Mutating a minibinder against a Fido domain-containing protein

The surface covered by the binder was mostly helical, bordered by loops, and mixed nonpolar side chains with charged and polar ones. It belonged to a Fido domain-containing protein from the Microgenomates group. All structures and binding effects were computed rather than measured.

Target sequence: MKYLTPQNVIQIHFELVEETGGSQGLRDLGLLESAVMRSRQTFDGKDLYSTLILKSAALIHSLLLNHVFVDGNKRTATVAMIEVLILNGKKFKATNKEIVDFALWVENKKPKLEQIADWIKKHTK

Starting binder, 66 residues: MIFRKMISLPRKIKDLIEERFGKSVDEFEEEEAEEAVEEVIDELDDDLDEVEGLIEFLLLPPKKDF

A model of the two together, with the target as the first chain:
């Protein structure tokens, strides 16, 4: 299992905002570290998020809810989620509209983690 | 590594659109911009069609706060 580090996500944010517009800035390092490390959490010696799909769902969910950057939180969270999938040998495919609707759904409707994971699984090969 | 390729690719596509069409991708209407992105992606590499939606998401964001 390959993971992103908090530094990887910071790099994603700064490069995304540089390339695609918006204001750069990390609001809270501790919340970023918490969001990024969530997928590695264990309870009683076992992973809380046992699959790659669940780990990627936990990542985007926490990055969006923690709102750790000044701007570009949805863009950063989406790219980070997709990067974790690709690092672990998966392919991601969705249209622009599907990606936009997904990110808005996660942030606005706050679905359960299983619902987020189901969406990711449908778009991952 | 891989995330650098994903982030740098939107800029490369934007530059190629400006070279090919003589105007910024921002000057296109939304549907025309999507078609221009697709045309450039087809010219670059067939493997890029799998990330076409992500490239369009990054190039053509709906909101500033997105």
């Amino acid at each position: 299992m390959k993971y992103l580090t908090p530094q990887n996500v910071i790099q994603i944010h700064f490069e995304l905002v540089e390339e695609t517009g918006g204001s750069q800035g990390l609001r809270d390092l501790g919340l970023l570290e918490s969001a990024v490390m969530r997928s590695r959490q264990t309870f009683d010696g076992k992973d809380l998020y046992s699959t790659l799909i669940l780990k990627s769902a936990a990542l985007i969910h926490s990055l969006l809810l923690n709102h750790v950057f000044v701007d570009g939180n949805k863009r950063t969270a989406t790219v980070a989620m997709i990067e974790v999938l690709i690092l672990n040998g998966k392919k991601f495919k969705a249209t622009n509209k599907e990606i936009v609707d997904f990110a808005l759904w996660v942030e606005n409707k706050k679905p359960k983690l299983e619902q987020i994971a189901d969406w990711i699984k449908k778009h991952t090969k | 590594m891989i995330f650098r390729k994903m982030i740098s690719l939107p800029r490369k596509i934007k530059d190629l659109i400006e070279e090919r069409f003589g105007k910024s991708v921002d000057e296109f209407e939304e549907e025309e911009a999507e078609e221009a992105v697709e045309e450039v992606i087809d010219e670059l590499d067939d493997d890029l069609d799998e990330v076409e939606g992500l490239i369009e998401f990054l190039l053509l964001p709906p909101k500033k706060d997105f």

Each variant was made from the best design so far, called the incumbent, and compared with it. The first incumbent was the starting binder, which could not be placed reliably on the target.

(1) The first variant changed I to A at position 2 and E to P at position 50. With these mutations, the target was predicted to be held more weakly. Alanine shortened a side chain in binder helix 1 and proline constrained a loop, but neither design had a dependable placement from which to read a cause.

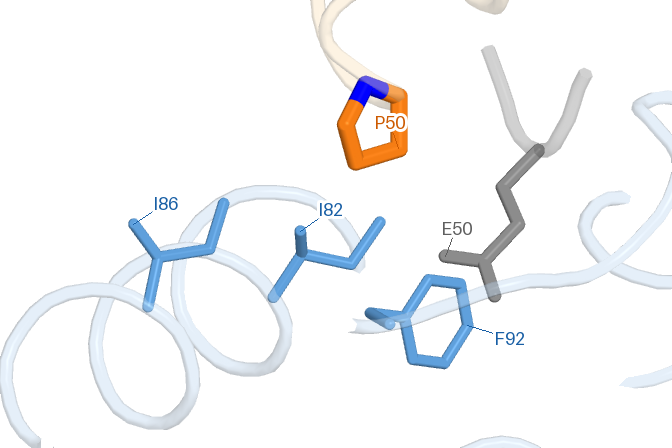
E to P at position 50 near target I82, I86 and F92, with the earlier binder overlaid on the new pose, the old side chain gray, the new one orange and target residues blue. In every panel, a dashed line is a polar contact in that particular model; only those that persist from model to model count as bonds in the text.

(2) The variant with E to D at position 56 and F to V at position 66 was computed to be a worse binder than the incumbent. An acid in helix 3 was shortened and the terminal aromatic ring removed. Their partners on the target, if any, remained uncertain.

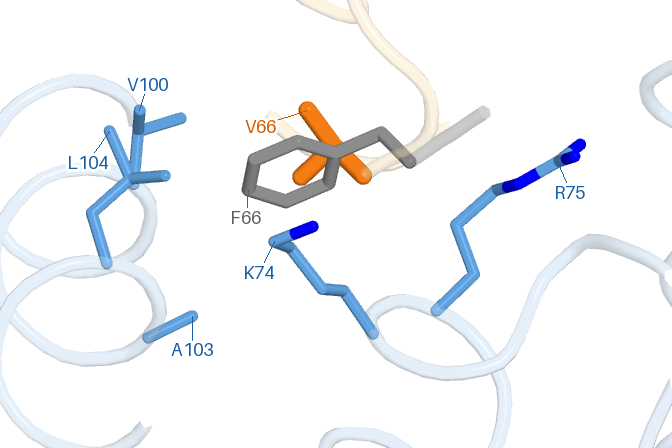
F to V at position 66, with target K74, R75, V100 and L104.

(3) Changing E to L at position 34 and L to G at position 54 reduced predicted binding. The sites lay in helices 2 and 3, respectively. Glycine tends to destabilize helices, but there were no trustworthy contacts to support an explanation.

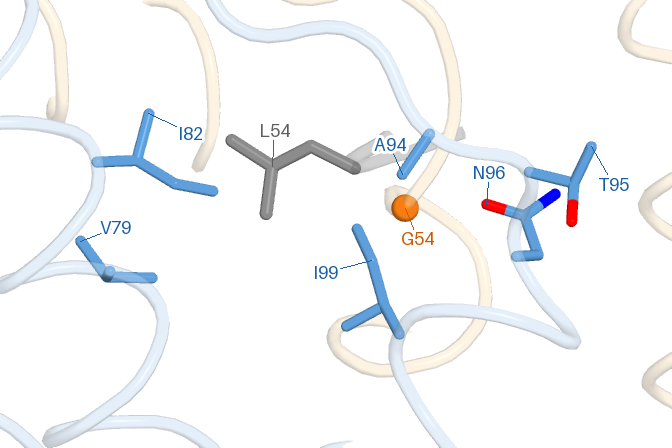
L to G at position 54, with target V79, I82 and I99.

(4) With I to G at position 2, K to E at position 12 and F to Q at position 66, the expected hold on the target was weaker. Helix 1 received a glycine and a charge reversal, and the last residue became polar. The binding geometry was again unresolved, and the starting binder remained the incumbent.

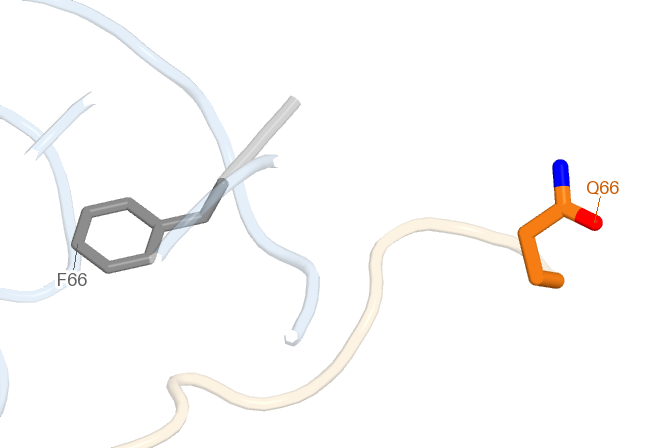
F to Q at position 66, with the earlier binder overlaid on the new pose and no target residue near enough to draw.

(5) The variant with I to L at position 7 and P to Y at position 10 was predicted to be a far better binder. Helix 1 now had a defined seat, with L7 against target E19 and Y10 against target T20. Proline lacks the backbone NH that helical hydrogen bonds require, so its removal may have steadied the helix, although leucine's contribution could not be separated. Both mutations were carried forward.

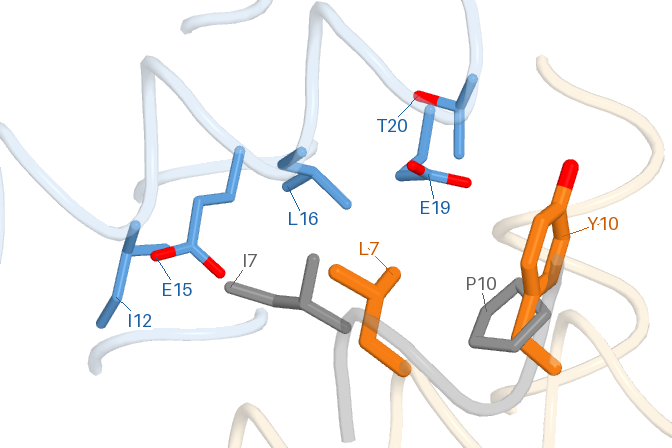
I to L at position 7 and P to Y at position 10, with target L16, E19 and T20.

(6) Changing P to D at position 61 and K to R at position 64 boosted modelled binding. P61 had only grazed target R75, whereas D61 lay against it and formed a salt bridge. R64 brushed target N96 and V100, where lysine had made no lasting contact. Binder F57 gained contact with target K74 as binder D65 and F66 released it. Replacing a helical proline with a complementary charge plausibly helped, and both mutations were kept.

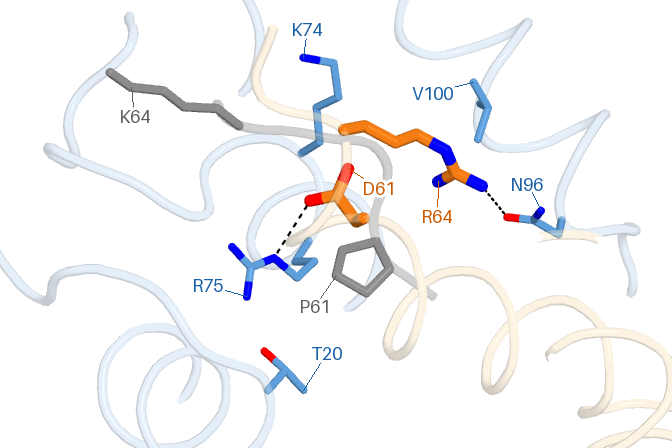
P to D at position 61 and K to R at position 64, with target R75, N96 and V100.

(7) With M to L at position 1, D to V at position 61 and R to N at position 64, the target was predicted to be held less tightly. L1 lost methionine's contacts with target N8 and I12. V61 touched target T20 and R75 but could not form the salt bridge, while N64 stayed as peripheral as arginine. Either loss could have accounted for the decline.

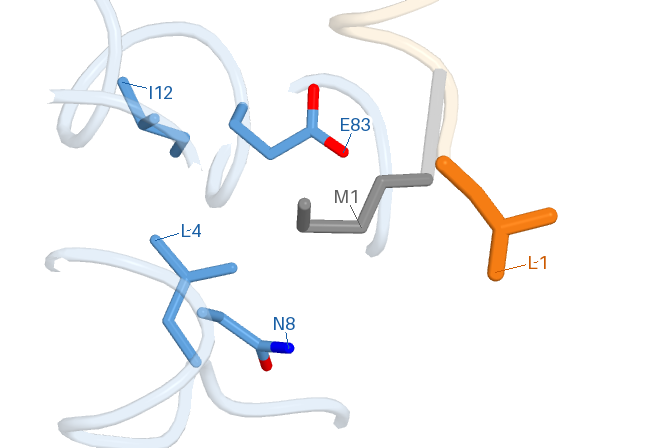
M to L at position 1, with target N8, I12 and E83.

(8) The variant with D to E at position 49, E to I at position 56 and F to L at position 57 was computed to be a far worse binder. F57 had nestled among target K74, R75, T78, N96, I99 and V100; L57 made only a backbone hydrogen bond to N96. I56 still met target N96, and E49 gained a salt bridge to target K93. Loss of the ring's broad packing was therefore the likeliest cause.

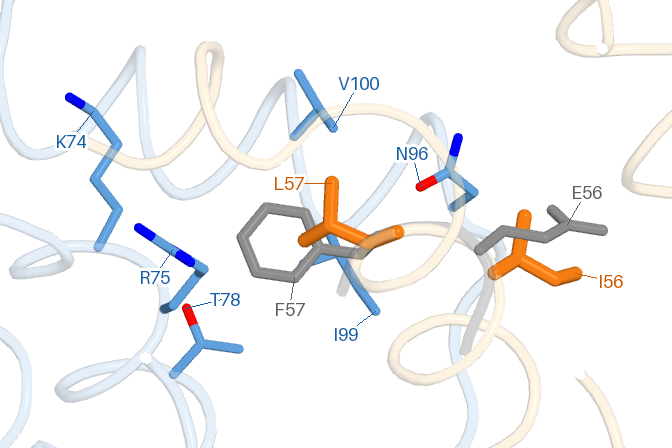
F to L at position 57 and E to I at position 56, with target K74, T78, N96 and I99.

(9) Changing M to I at position 6 and L to V at position 54 reduced predicted binding. I6 lost methionine's contact with target V79, while V54 preserved leucine's with target I82. Both new side chains were beta-branched and less suited to helices, but the shorter reach at position 6 may have mattered more.

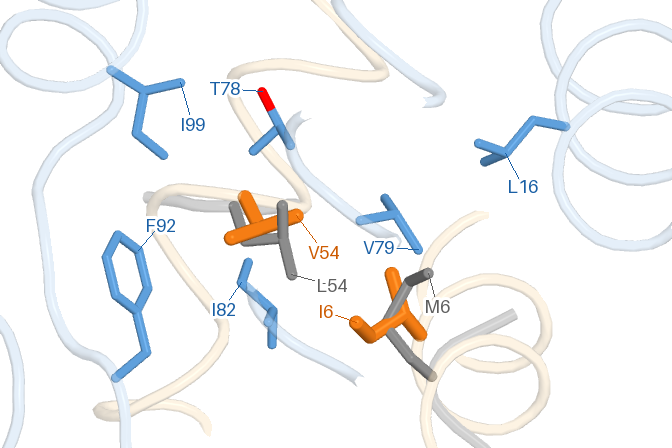
L to V at position 54 and M to I at position 6, with target L16, V79 and I82.

(10) With F to L at position 3, E to L at position 30 and D to E at position 49, the modelled hold on the target weakened. L3 kept target I12 and E15 and added L16, but lost V79 and a backbone hydrogen bond to E83. L30 gave up a faint contact with target N96. A new salt bridge from E49 to target K93 apparently did not compensate.

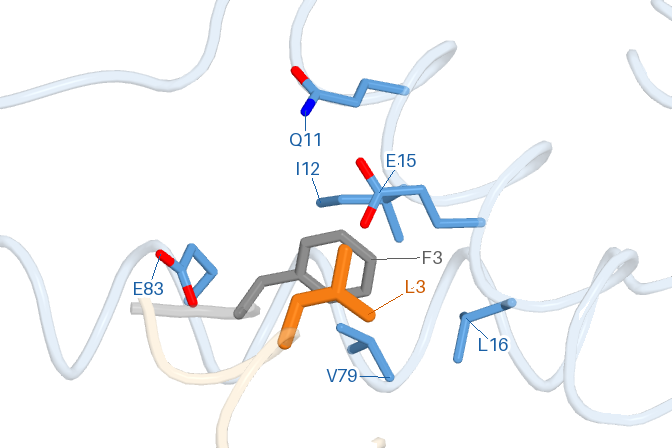
F to L at position 3, with target I12, E15, V79 and E83.

(11) The variant pairing F to L at position 3 with L to I at position 58 was a worse predicted binder than the incumbent. I58 retained leucine's contacts with target L16 and R75 and added T20. L3 again let go of target V79 and E83, which suggested, without proving, that leucine fitted position 3 poorly.

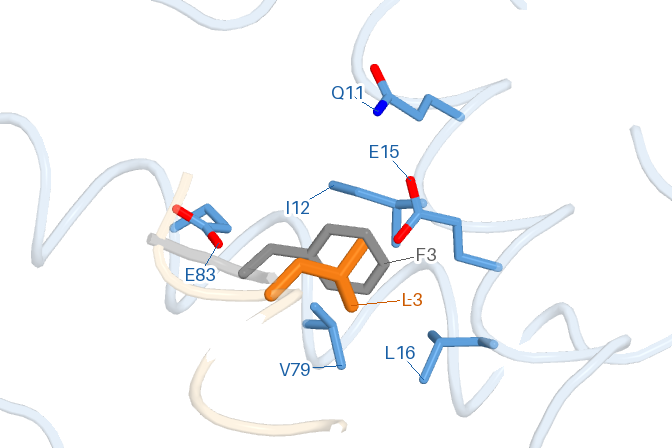
F to L at position 3, with target I12, L16, V79 and E83.

(12) Changing E to D at position 50, E to S at position 56 and F to W at position 57 sharply reduced computed binding. The shorter D50 lost target K93, while S56 stayed against target N96. W57 kept most of phenylalanine's neighbors, but binder D61 lost its salt bridge to target R75. The larger ring may have disturbed this pairing one helical turn away.

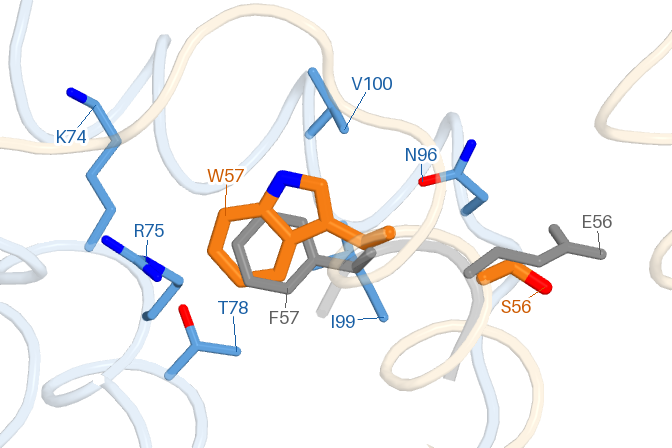
F to W at position 57 and E to S at position 56, with target R75, T78, N96 and V100.

(13) With I to A at position 2, L to V at position 54 and E to K at position 56, the target was predicted to be held more tightly. V54 touched target F92 as well as I82, K56 remained against target N96, and binder E50 gained a salt bridge to target K91. A2 merely skimmed target E83 and I86, which isoleucine had engaged, so the contacts explained the gain only partly. All three mutations were kept, including the valine rejected in different company in variant 9.

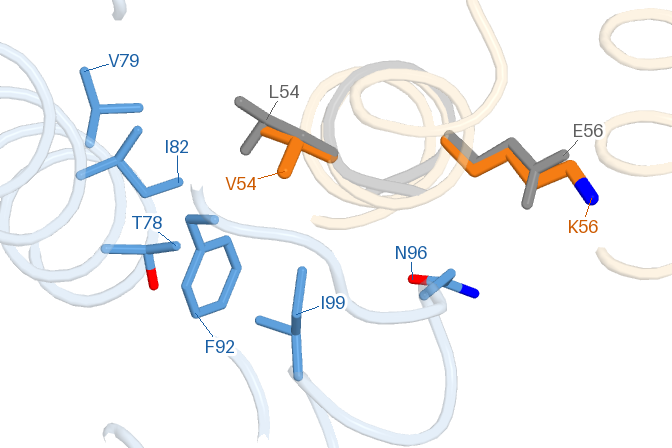
L to V at position 54 and E to K at position 56, with target I82, F92 and N96.

(14) The variant with F to M at position 3, V to F at position 51 and P to V at position 62 was computed to be a better binder. Unlike leucine, flexible M3 preserved the contact with target V79 and the backbone hydrogen bond to E83. F51 reached target I86, where valine had lacked a steady partner. V62 kept target R75 but lost T20, and binder D61 gained a hydrogen bond to target N96. Added nonpolar contact and the removal of another helical proline were both plausible causes, and this variant became the incumbent.

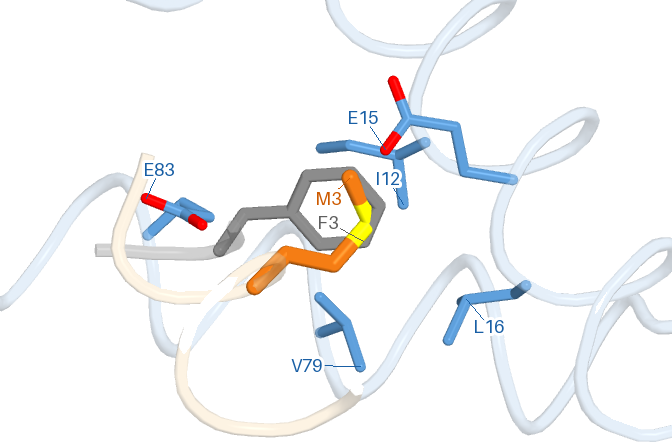
F to M at position 3, with target I12, L16, V79 and E83.

(15) Changing A to D at position 2 and V to M at position 54 greatly reduced predicted binding. D2 lost the backbone hydrogen bond that A2 by now made to target E83, perhaps through repulsion between the acids, and binder M1 left target N8 and I12. The longer M54 traded target I82 for T78 and V79, which may also have contributed.

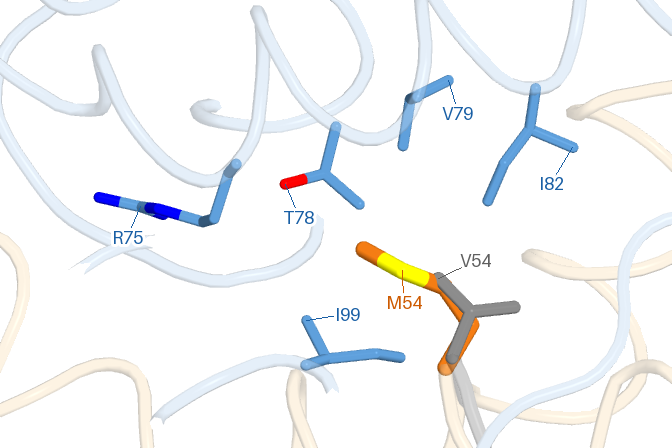
V to M at position 54, with target T78, V79 and I82.

(16) With Y to N at position 10 and L to D at position 58, the expected hold was far weaker, and the binder could no longer be placed reliably. Y10 had rested on target T20, and L58 on target L16, T20 and R75. Small polar replacements probably covered this patch poorly, and burying an acid beside L16 would have been costly.

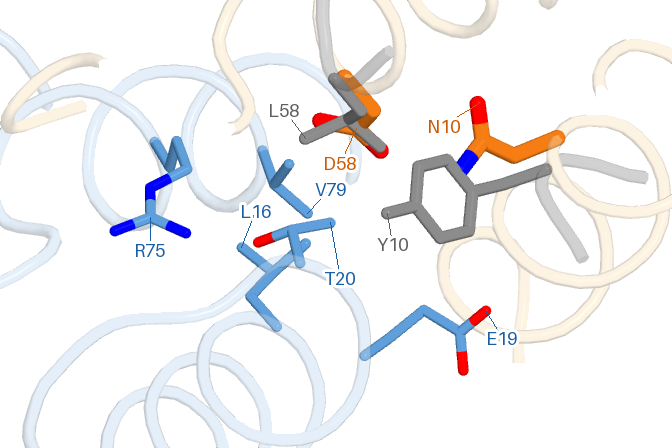
L to D at position 58 and Y to N at position 10, with target L16, T20 and R75.

(17) The variant with L to A at position 7, E to K at position 50 and K to R at position 56 was predicted to be a far worse binder, with no dependable placement. L7 had spanned target E15, L16 and E19, E50 had lain against target K91 and K93, and K56 against target N96. Lost packing or repulsion between lysines seemed likelier causes than the conservative change to arginine.

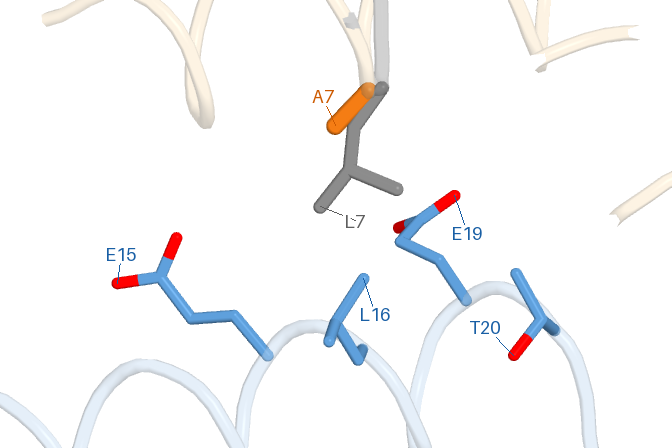
L to A at position 7, with the variant overlaid on the earlier pose beside target E15, L16, E19 and T20.

(18) Changing M to S at position 1, E to L at position 30 and D to N at position 65 left modelled binding about the same. S1 lost target N8 and I12, and position 30 stayed out of contact. N65 gave up aspartate's contacts with target G72, K74 and R75, including a salt bridge. New contacts from binder F66 to target V100 and L104 may have offset these losses. The incumbent was retained.

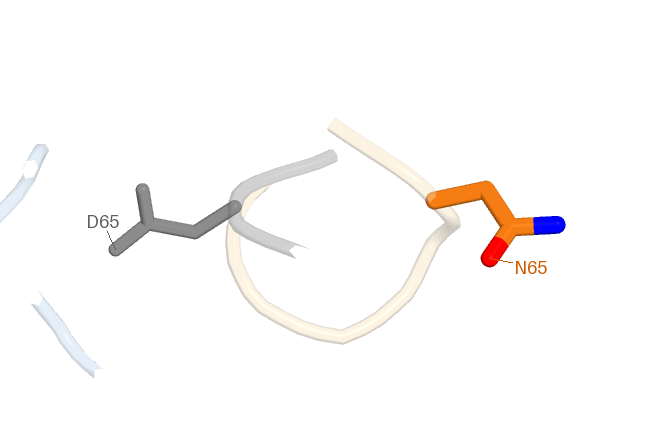
D to N at position 65, with the earlier binder overlaid on the new pose and no target residue near enough to draw.

The best design overall was variant 14, which had a confidently modelled interface and was predicted to bind far better than the starting binder.

Final sequence: MAMRKMLSLYRKIKDLIEERFGKSVDEFEEEEAEEAVEEVIDELDDDLDEFEGVIKFLLLDVKRDF

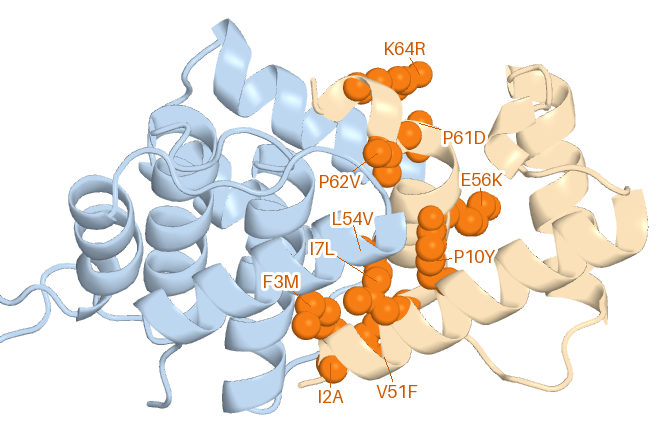
The final complex, with the target pale blue, the binder pale orange and side chains that differ from the start as orange spheres.

The predictions favored a binder that engaged this target through helices 1 and 3, without prolines at positions 10, 61 and 62, although no mutation was tested alone. In helix 1 they favored methionine or phenylalanine at position 3 against target I12 and V79, leucine at 7 against target L16 and E19, and tyrosine at 10 against target T20. In helix 3 they favored phenylalanine at 51 against target I86, valine or leucine at 54 against target I82, phenylalanine at 57 between target R75 and I99, and leucine at 58 against target L16. Glutamate suited position 50, beside target K91 and K93, and aspartate suited position 61, near target R75 and N96. Variants were disfavored when they carried an acid at binder position 2 or 58, leucine at 3, a small side chain at 7 or 10, lysine at 50, methionine at 54, or either leucine or tryptophan at 57.